# Reading a nanobody interface with Cas2

The starting design is a nanobody that lays all three of its CDR loops against a mostly helical face of the CRISPR-associated endonuclease Cas2 from a Micrarchaeota archaeon. The target sequence may represent only one domain of the protein.

Target: MQILYLYDIKARNKREFNRVKRSFYYHLNKLALKRSSFRTKSALLIDGTKEQLLDAFFKRFGNKVEVYKVVAKSVEMF

Starting nanobody: QVQLAETGGGLVQPGGARTLSCAASESDILILTAGWYRQAPGKPRELVAEIKVGGSKKYGDSLKGRFTISRDNAANTVNLQMNNLAPEDTALYYCNAYILKPEEGDNYWGQGTQVTVSS

The two are predicted to dock like this:
């Protein structure tokens, strides 16, 4: 099982955007995810065993980061 | 306010075992990196064990494989199993954790729990 997280930083102004972006990516890096998990800008492809960790991580940012979680059997890249 | 609470200290005989536990006071948090440190009187604080959120572990050189760190993310706890304890393990043991709260992270230290290994 694979999970695709699509996320977007939702800030009202430039200063808040930069603050949230800095904190978000700083802490995302601390999760020590495989480099291959980062697909495109704002997209993470994660093994299902890490679902609870990523859900908890995104919840720390509340409505400042909009997240779509897609559960898939497989994902192909061309 | 997040607080870290250590439990499991006390008096133990040489060769004995102890499990130290560190619990965070709040549930709306994510513990990223956590670890145990110790300090004996008159000595500098030293790393005992560290565990990262991804599962990677690191141990202090003087422990010779006697200690094991683990984490329970559901309980927000970080545990240290200590085996074959010796008098040189007598120290105040501190929990440290880098904790992500809503949108920000910081380091927190516990107050420490005393482990005393008597001959």
């Amino acid at each position: 099982m694979q999970i695709l997280y699509l996320y977007d930083i939702k800030a009202r102004n430039k200063r808040e955007f930069n603050r949230v972006k800095r904190s978000f990516y700083y802490h995302l890096n601390k999760l020590a995810l495989k480099r291959s998990s980062f697909r495109t800008k704002s997209a993470l492809l994660i093994d299902g065993t890490k679902e609870q960790l990523l859900d908890a991580f995104f919840k720390r940012f509340g409505n400042k980061v909009e997240v779509y979680k897609v559960v898939a059997k497989s994902v192909e890249m061309f | 306010q997040v607080q870290l609470a250590e439990t499991g200290g006390g008096l133990v005989q040489p060769g004995g075992a102890r499990t130290l536990s560190c619990a965070a006071s709040e549930s709306d948090i994510l513990i990223l990196t956590a670890g145990w440190y110790r300090q004996a009187p008159g000595k500098p604080r030293e790393l005992v064990a560290e565990i990262k959120v991804g599962g990677s572990k690191k141990y202090g050189d003087s422990l010779k494989g006697r200690f094991t760190i683990s984490r329970d993310n559901a309980a927000n706890t970080v545990n240290l199993q200590m085996n074959n304890l010796a008098p040189e393990d007598t120290a105040l043991y501190y929990c440290n954790a880098y904790i992500l709260k809503p949108e920000e992270g910081d380091n927190y230290w516990g107050q420490g729990t005393q482990v005393t290994v008597s001959s």

All structures here are generated by a model, and every binding effect is predicted from them rather than measured. Residues are numbered sequentially along each chain, not by an antibody scheme.

In CDR1, the binder's Asp28 forms a salt bridge with target Arg60, while its Leu30 and Leu32 rest against the helices. CDR2 contributes Val53. In CDR3, Tyr98 and Leu100 both meet target His27, and Glu103 and Glu104 pair with target Arg19. Each variant is built on, and compared with, the parent sequence, meaning the best design so far.

## Contacts along the target helices

The first variant has leucine in place of Val53 and arginine in place of Lys101. The predicted effect is strongly negative. In the parent, the binder's Val53 nestles against target Leu31 and Leu53, and its Lys101 only grazes target Arg60. The variant has no reliable pose. A longer side chain might crowd the target leucines, or arginine might sit poorly beside another arginine, but the swaps cannot be judged separately.

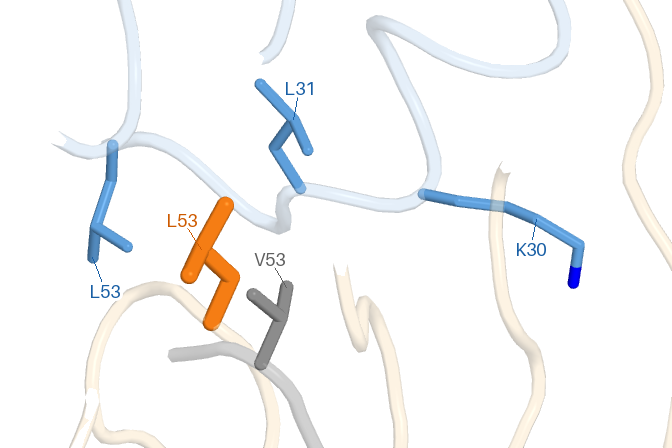
Leucine in place of Val53 near target Lys30, Leu31 and Leu53, with the old side chain gray, the new one orange and target residues blue. Here and below, any dashes link polar atoms that lie close in one sampled model; some don't hold up in repeat predictions, and the text doesn't count them.

Valine in place of Leu100 has a large negative predicted effect. The binder's leucine lies against target His27, Phe57, Arg60 and Phe61, and with valine the model finds no convincing placement. Valine is also hydrophobic, but it is shorter and branches nearer the backbone, so this aromatic patch probably needs leucine's reach and shape.

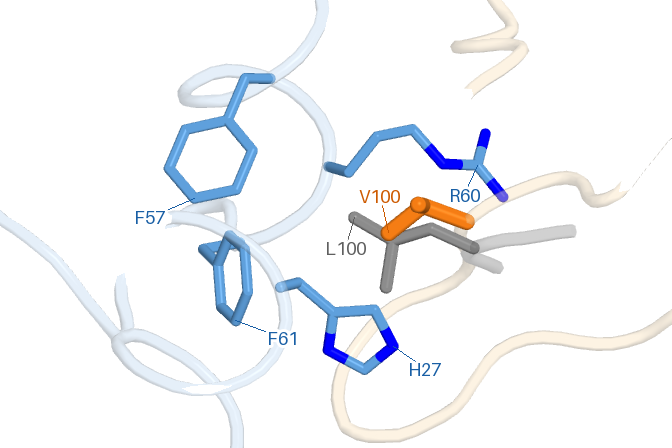
Valine in place of Leu100, with target His27, Phe57, Arg60 and Phe61.

With valine in place of Gly54 and lysine in place of Glu103, the predicted effect is sharply negative. The binder's Gly54 skims target Leu31, while its Glu103 forms salt bridges with target Arg19 and Lys64. Lysine would put a positive charge beside those positive residues. Repulsion is a plausible reason for the loss of a trustworthy pose, though the added bulk at position 54 could also matter.

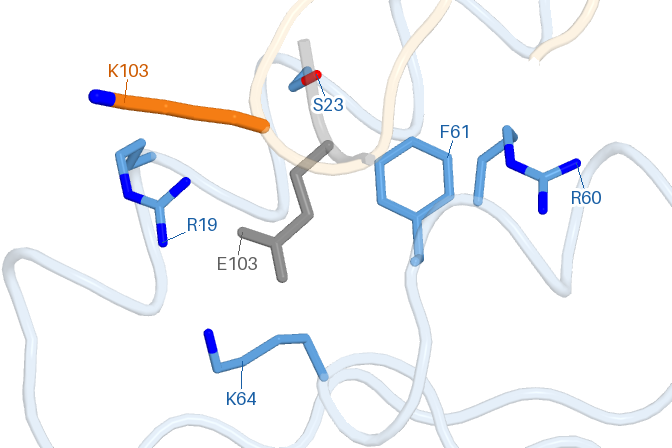
Lysine in place of Glu103, laid onto the parent's pose, with target Arg19, Ser23, Arg60, Phe61 and Lys64.

Next comes valine in place of Tyr98, and its predicted effect is strongly negative. The binder's tyrosine hydrogen-bonds to target His27 and lies against both that residue and target Lys30. Valine has neither a broad ring nor a polar group, which may explain why the complex no longer settles into a dependable arrangement.

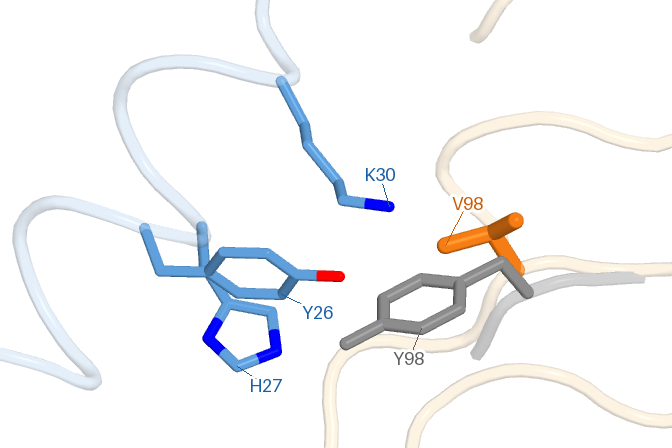
Valine in place of Tyr98, with target Tyr26, His27 and Lys30.

Methionine in place of Leu30, together with aspartate in place of Tyr98, gives a large negative predicted effect. The binder's Leu30 normally covers target Leu53, Ala56, Phe57 and Arg60. Methionine keeps that hydrophobic character in a more flexible form, whereas aspartate replaces the ring beside target His27 with a short, charged group. The pose is too uncertain to show what either new residue does.

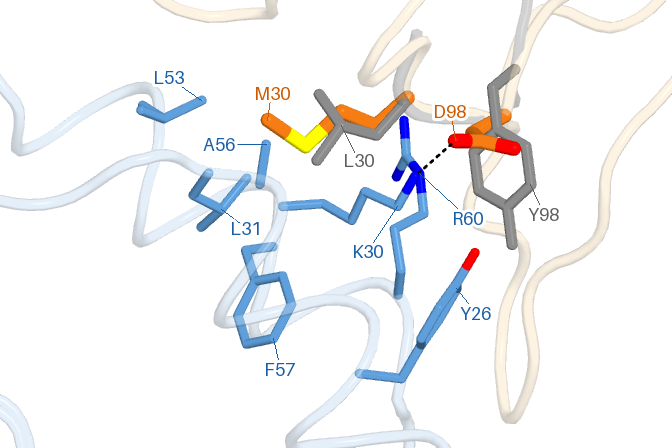
Methionine in place of Leu30 and aspartate in place of Tyr98, with target residues including Lys30, Leu53, Phe57 and Arg60.

## CDR2 beside target Leu31

For aspartate in place of Gly54 and threonine in place of Lys57, the predicted effect is positive. The binder's Gly54 had only a glancing contact with target Leu31, and its Lys57 had no stable partner. Neither new residue touches the target consistently, so contacts do not explain the gain. The swaps do make the binder more negative, which might suit a target face rich in lysine and arginine. Both enter the parent sequence.

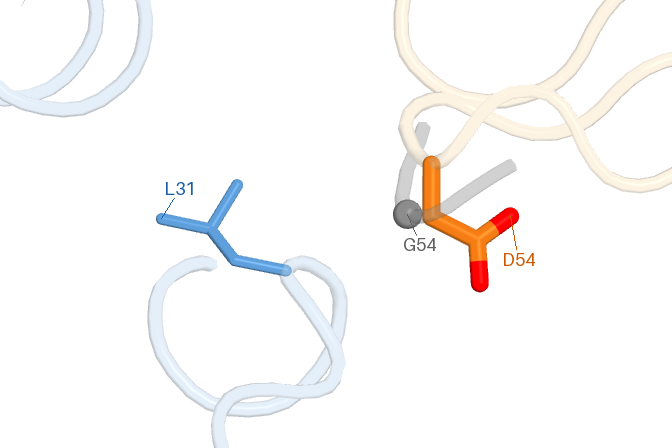
Aspartate in place of Gly54, with target Leu31.

## CDR1 and CDR3 across the helical face

This new parent receives valine in place of Leu32 and histidine in place of Tyr98. The predicted effect is heavily negative. The binder's Leu32 and Tyr98 both lean on target Lys30, and both replacements are smaller. Histidine is aromatic and can hydrogen-bond, but it may not reach target His27 as tyrosine does. Without a credible pose, either swap could be responsible.

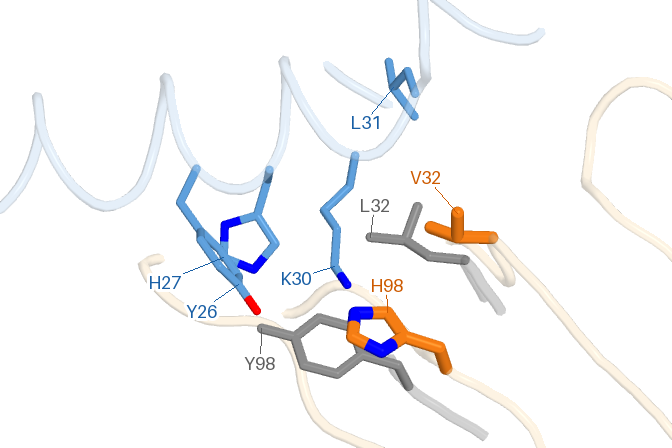
Valine in place of Leu32 and histidine in place of Tyr98, with target Tyr26, His27, Lys30 and Leu31.

A variant with phenylalanine in place of Leu32 and aspartate in place of Tyr98 has a strongly negative predicted effect. It adds a ring at one of the binder's contacts with target Lys30 and removes the ring from its neighbor. No reliable complex emerges, so the phenylalanine evidently does not make up for the missing tyrosine in this combination.

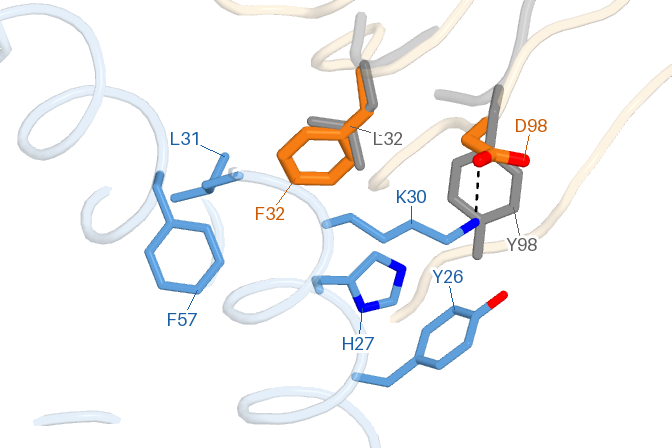
Phenylalanine in place of Leu32 and aspartate in place of Tyr98, with target Tyr26, His27, Lys30, Leu31 and Phe57.

Phenylalanine in place of Ile29 is paired with glycine in place of Glu103, and the predicted effect is large and negative. The binder's Ile29 only brushes target Arg60. Its Glu103, besides making salt bridges, rests on target Phe61 and Lys64 and uses its backbone to hydrogen-bond with target Ser23 and Arg60. Glycine removes the side chain and may loosen that backbone. This could explain the uncertain pose, although the swap at position 29 may share the blame.

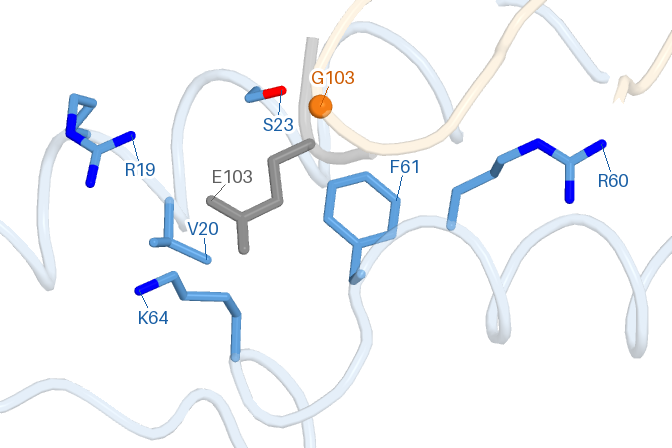
Glycine in place of Glu103, with target Arg19, Val20, Ser23, Arg60, Phe61 and Lys64.

With tyrosine in place of Ile29 and phenylalanine in place of Glu103, the predicted effect is negative. Here the pose holds, and the binder's Tyr29 remains at the fringe of target Arg60. Its Phe103 keeps the backbone hydrogen bonds and the packing against target Phe61 and Lys64, but cannot form the salt bridges. The ring may give up those charge pairs without finding a new partner, though the effect of Tyr29 is not isolated.

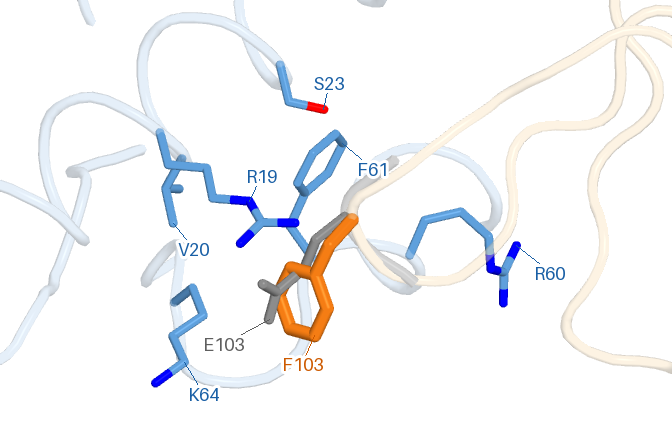
Phenylalanine in place of Glu103, with target Arg19, Val20, Ser23, Arg60, Phe61 and Lys64.

Aspartate in place of Tyr98, this time alone, has a strongly negative predicted effect. The model cannot place the binder with any certainty, so a negative charge near target Lys30 seems no substitute for the ring and its hydrogen bond to target His27. This swap could account for both earlier variants that carried it, which leaves the binder's Met30 and Phe32 unjudged.

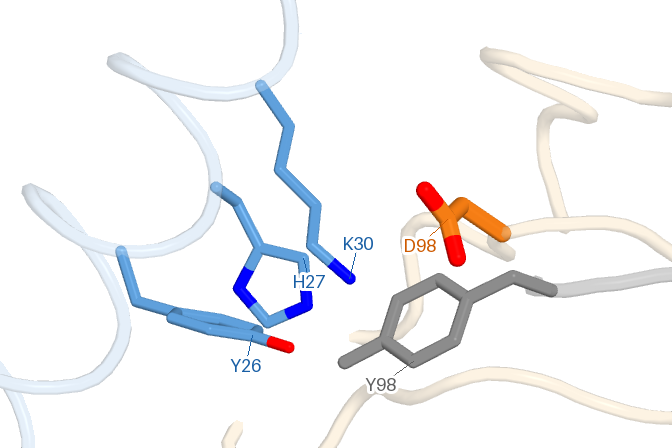
Aspartate in place of Tyr98, with target Tyr26, His27 and Lys30.

The predicted effect of tyrosine in place of Leu32 plus phenylalanine in place of Glu103 is severely negative. The binder gives up its leucine against target Lys30 and its charge beside target Arg19 and Lys64, and no dependable pose remains. Because Phe103 allowed a pose when paired with Tyr29, suspicion falls on the bulky Tyr32 or on the combination.

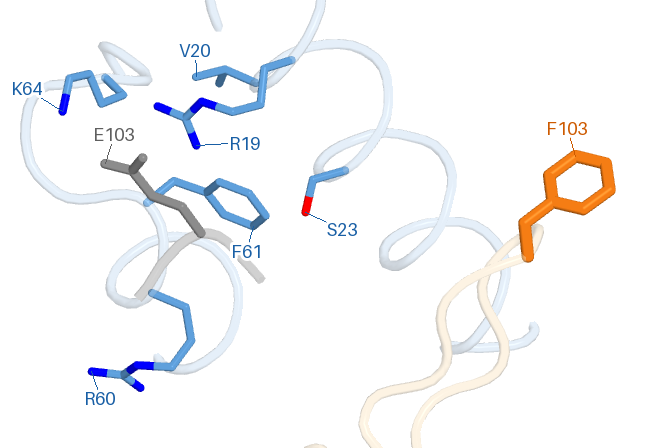
Phenylalanine in place of Glu103, laid onto the parent's pose, with target Arg19, Val20, Ser23, Arg60, Phe61 and Lys64.

Methionine in place of Tyr98 brings a large negative predicted effect. It is long and hydrophobic, yet the binder's placement becomes unreliable. A flexible chain probably cannot reproduce the flat surface and hydrogen bond that tyrosine offers target His27.

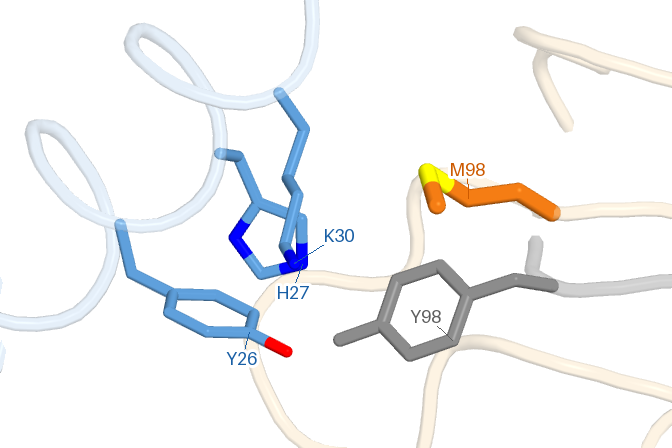
Methionine in place of Tyr98, with target Tyr26, His27 and Lys30.

## The length of CDR3 and the surroundings of target Arg60

For proline in place of Lys101, the predicted effect is negative. Both residues make only marginal contact with target Arg60, and the losses appear elsewhere. The binder's Glu103 drops its backbone hydrogen bond to that arginine's backbone, and its Leu30 no longer rests on target Leu53. Proline restricts the main chain, and directly before the binder's Pro102 it may force the loop into a less suitable shape.

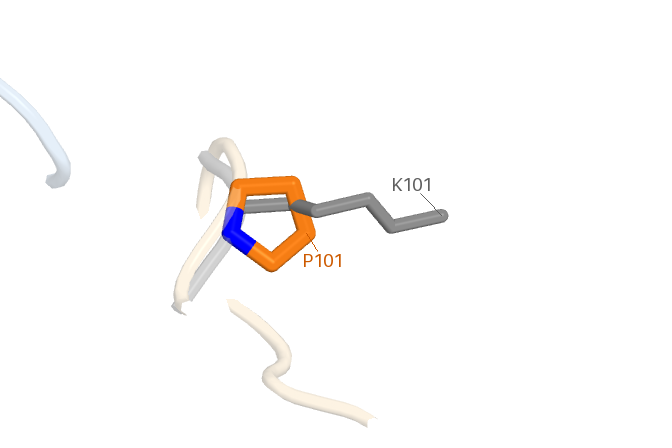
Proline in place of Lys101, with no target residue near enough to be drawn.

Serine in place of Tyr98 has a strongly negative predicted effect. It keeps a hydroxyl, but on a side chain probably too short to reach target His27 or cover target Lys30, and no convincing pose results. Taken together, the swaps at this binder position suggest that tyrosine's size, ring and polar group work as a unit.

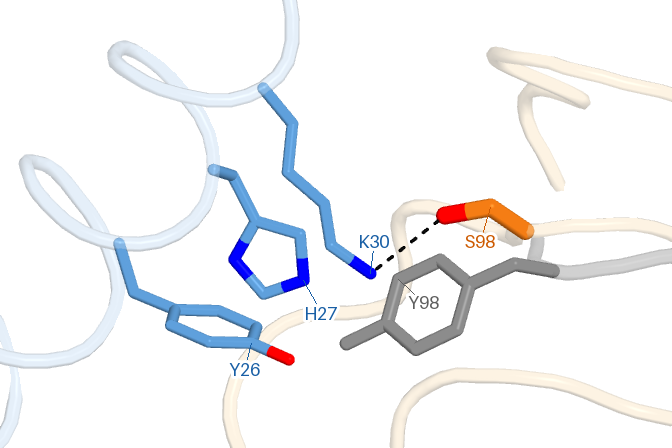
Serine in place of Tyr98, with target Tyr26, His27 and Lys30.

Tyrosine in place of Pro102 has a positive predicted effect. Old and new residues alike just graze target Arg60, so the contacts offer no explanation. Removing proline may let the binder's loop relax. Tyr102 joins Asp54 and Thr57 in the parent sequence.

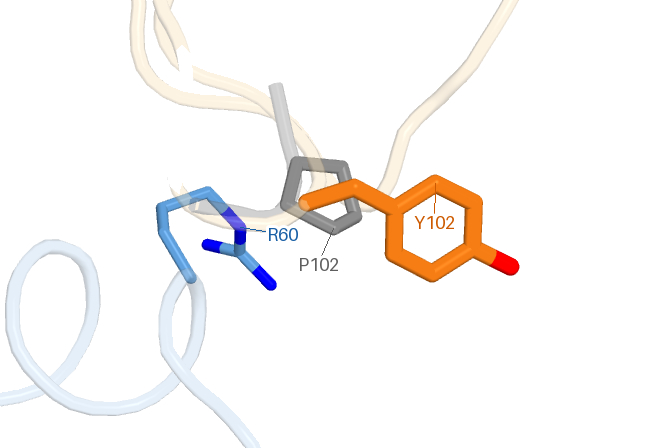
Tyrosine in place of Pro102, with target Arg60.

With glutamate in place of Asp28 and valine in place of Glu103, the predicted effect is positive. In the current parent, the binder's Asp28 meets target Arg60 through a backbone hydrogen bond, having lost its original salt bridge. The longer glutamate forms that bridge again.

The binder's Val103 gives up the salt bridges to target Arg19 and Lys64, but keeps the backbone hydrogen bonds and existing packing, and now also touches target Val20. Elsewhere, the binder's Tyr102 settles against target Phe61, while its Leu30 loses contact with target Leu53. A compact hydrophobic residue may fit position 103 better than phenylalanine does, but the credit cannot be divided between Val103 and Glu28. Both are kept.

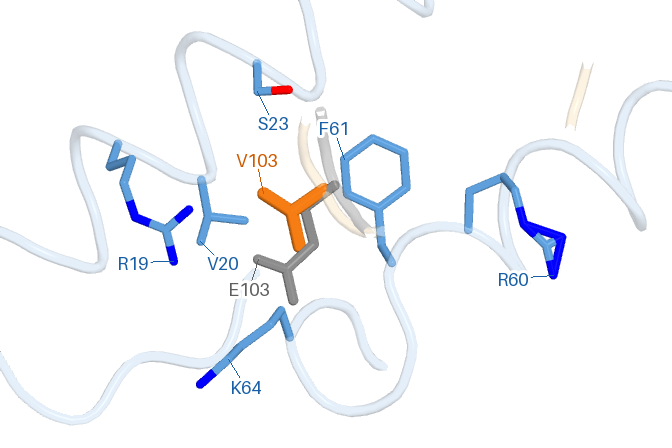
Valine in place of Glu103, with target Arg19, Val20, Ser23, Arg60, Phe61 and Lys64.

## The resulting interface

The best design overall carries Glu28, Asp54, Thr57, Tyr102 and Val103. Its predicted effect relative to the start is strongly positive, and its interface is modelled with confidence.

Final nanobody: QVQLAETGGGLVQPGGARTLSCAASESEILILTAGWYRQAPGKPRELVAEIKVDGSTKYGDSLKGRFTISRDNAANTVNLQMNNLAPEDTALYYCNAYILKYVEGDNYWGQGTQVTVSS

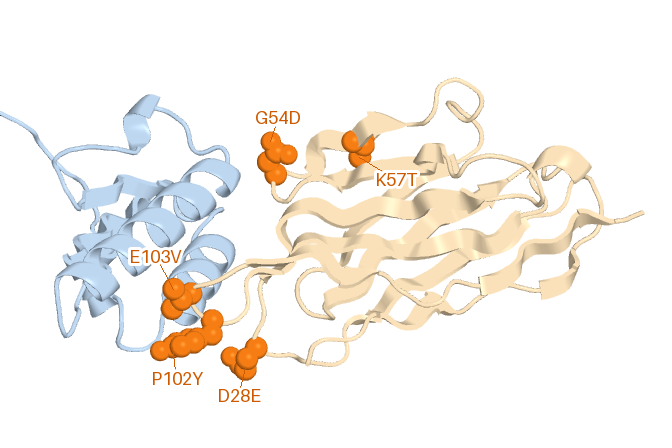
The whole final complex, with the target pale blue, the binder pale orange and side chains that differ from the start as orange spheres.

The predictions favor a binder that keeps tyrosine at position 98 against target His27 and leucine at position 100 against target His27, Phe57, Arg60 and Phe61. Single swaps support these choices most directly. The binder's Leu30, Leu32 and Val53 extend the hydrophobic cover along the helices, although none was changed alone.

Around this core, the best design places acidic Glu28 beside target Arg60 and Glu104 beside target Arg19. Its Tyr102 rests on target Phe61 and Lys64. Position 103 need not be charged: with Glu28 present, valine fits against target Val20 and Phe61 while its backbone stays bonded to target Ser23 and Arg60.

The predictions argue against smaller or nonaromatic residues at binder position 98, shortening Leu100, and proline at position 101. On the weaker evidence of paired swaps, they also disfavor lysine, glycine or phenylalanine at position 103.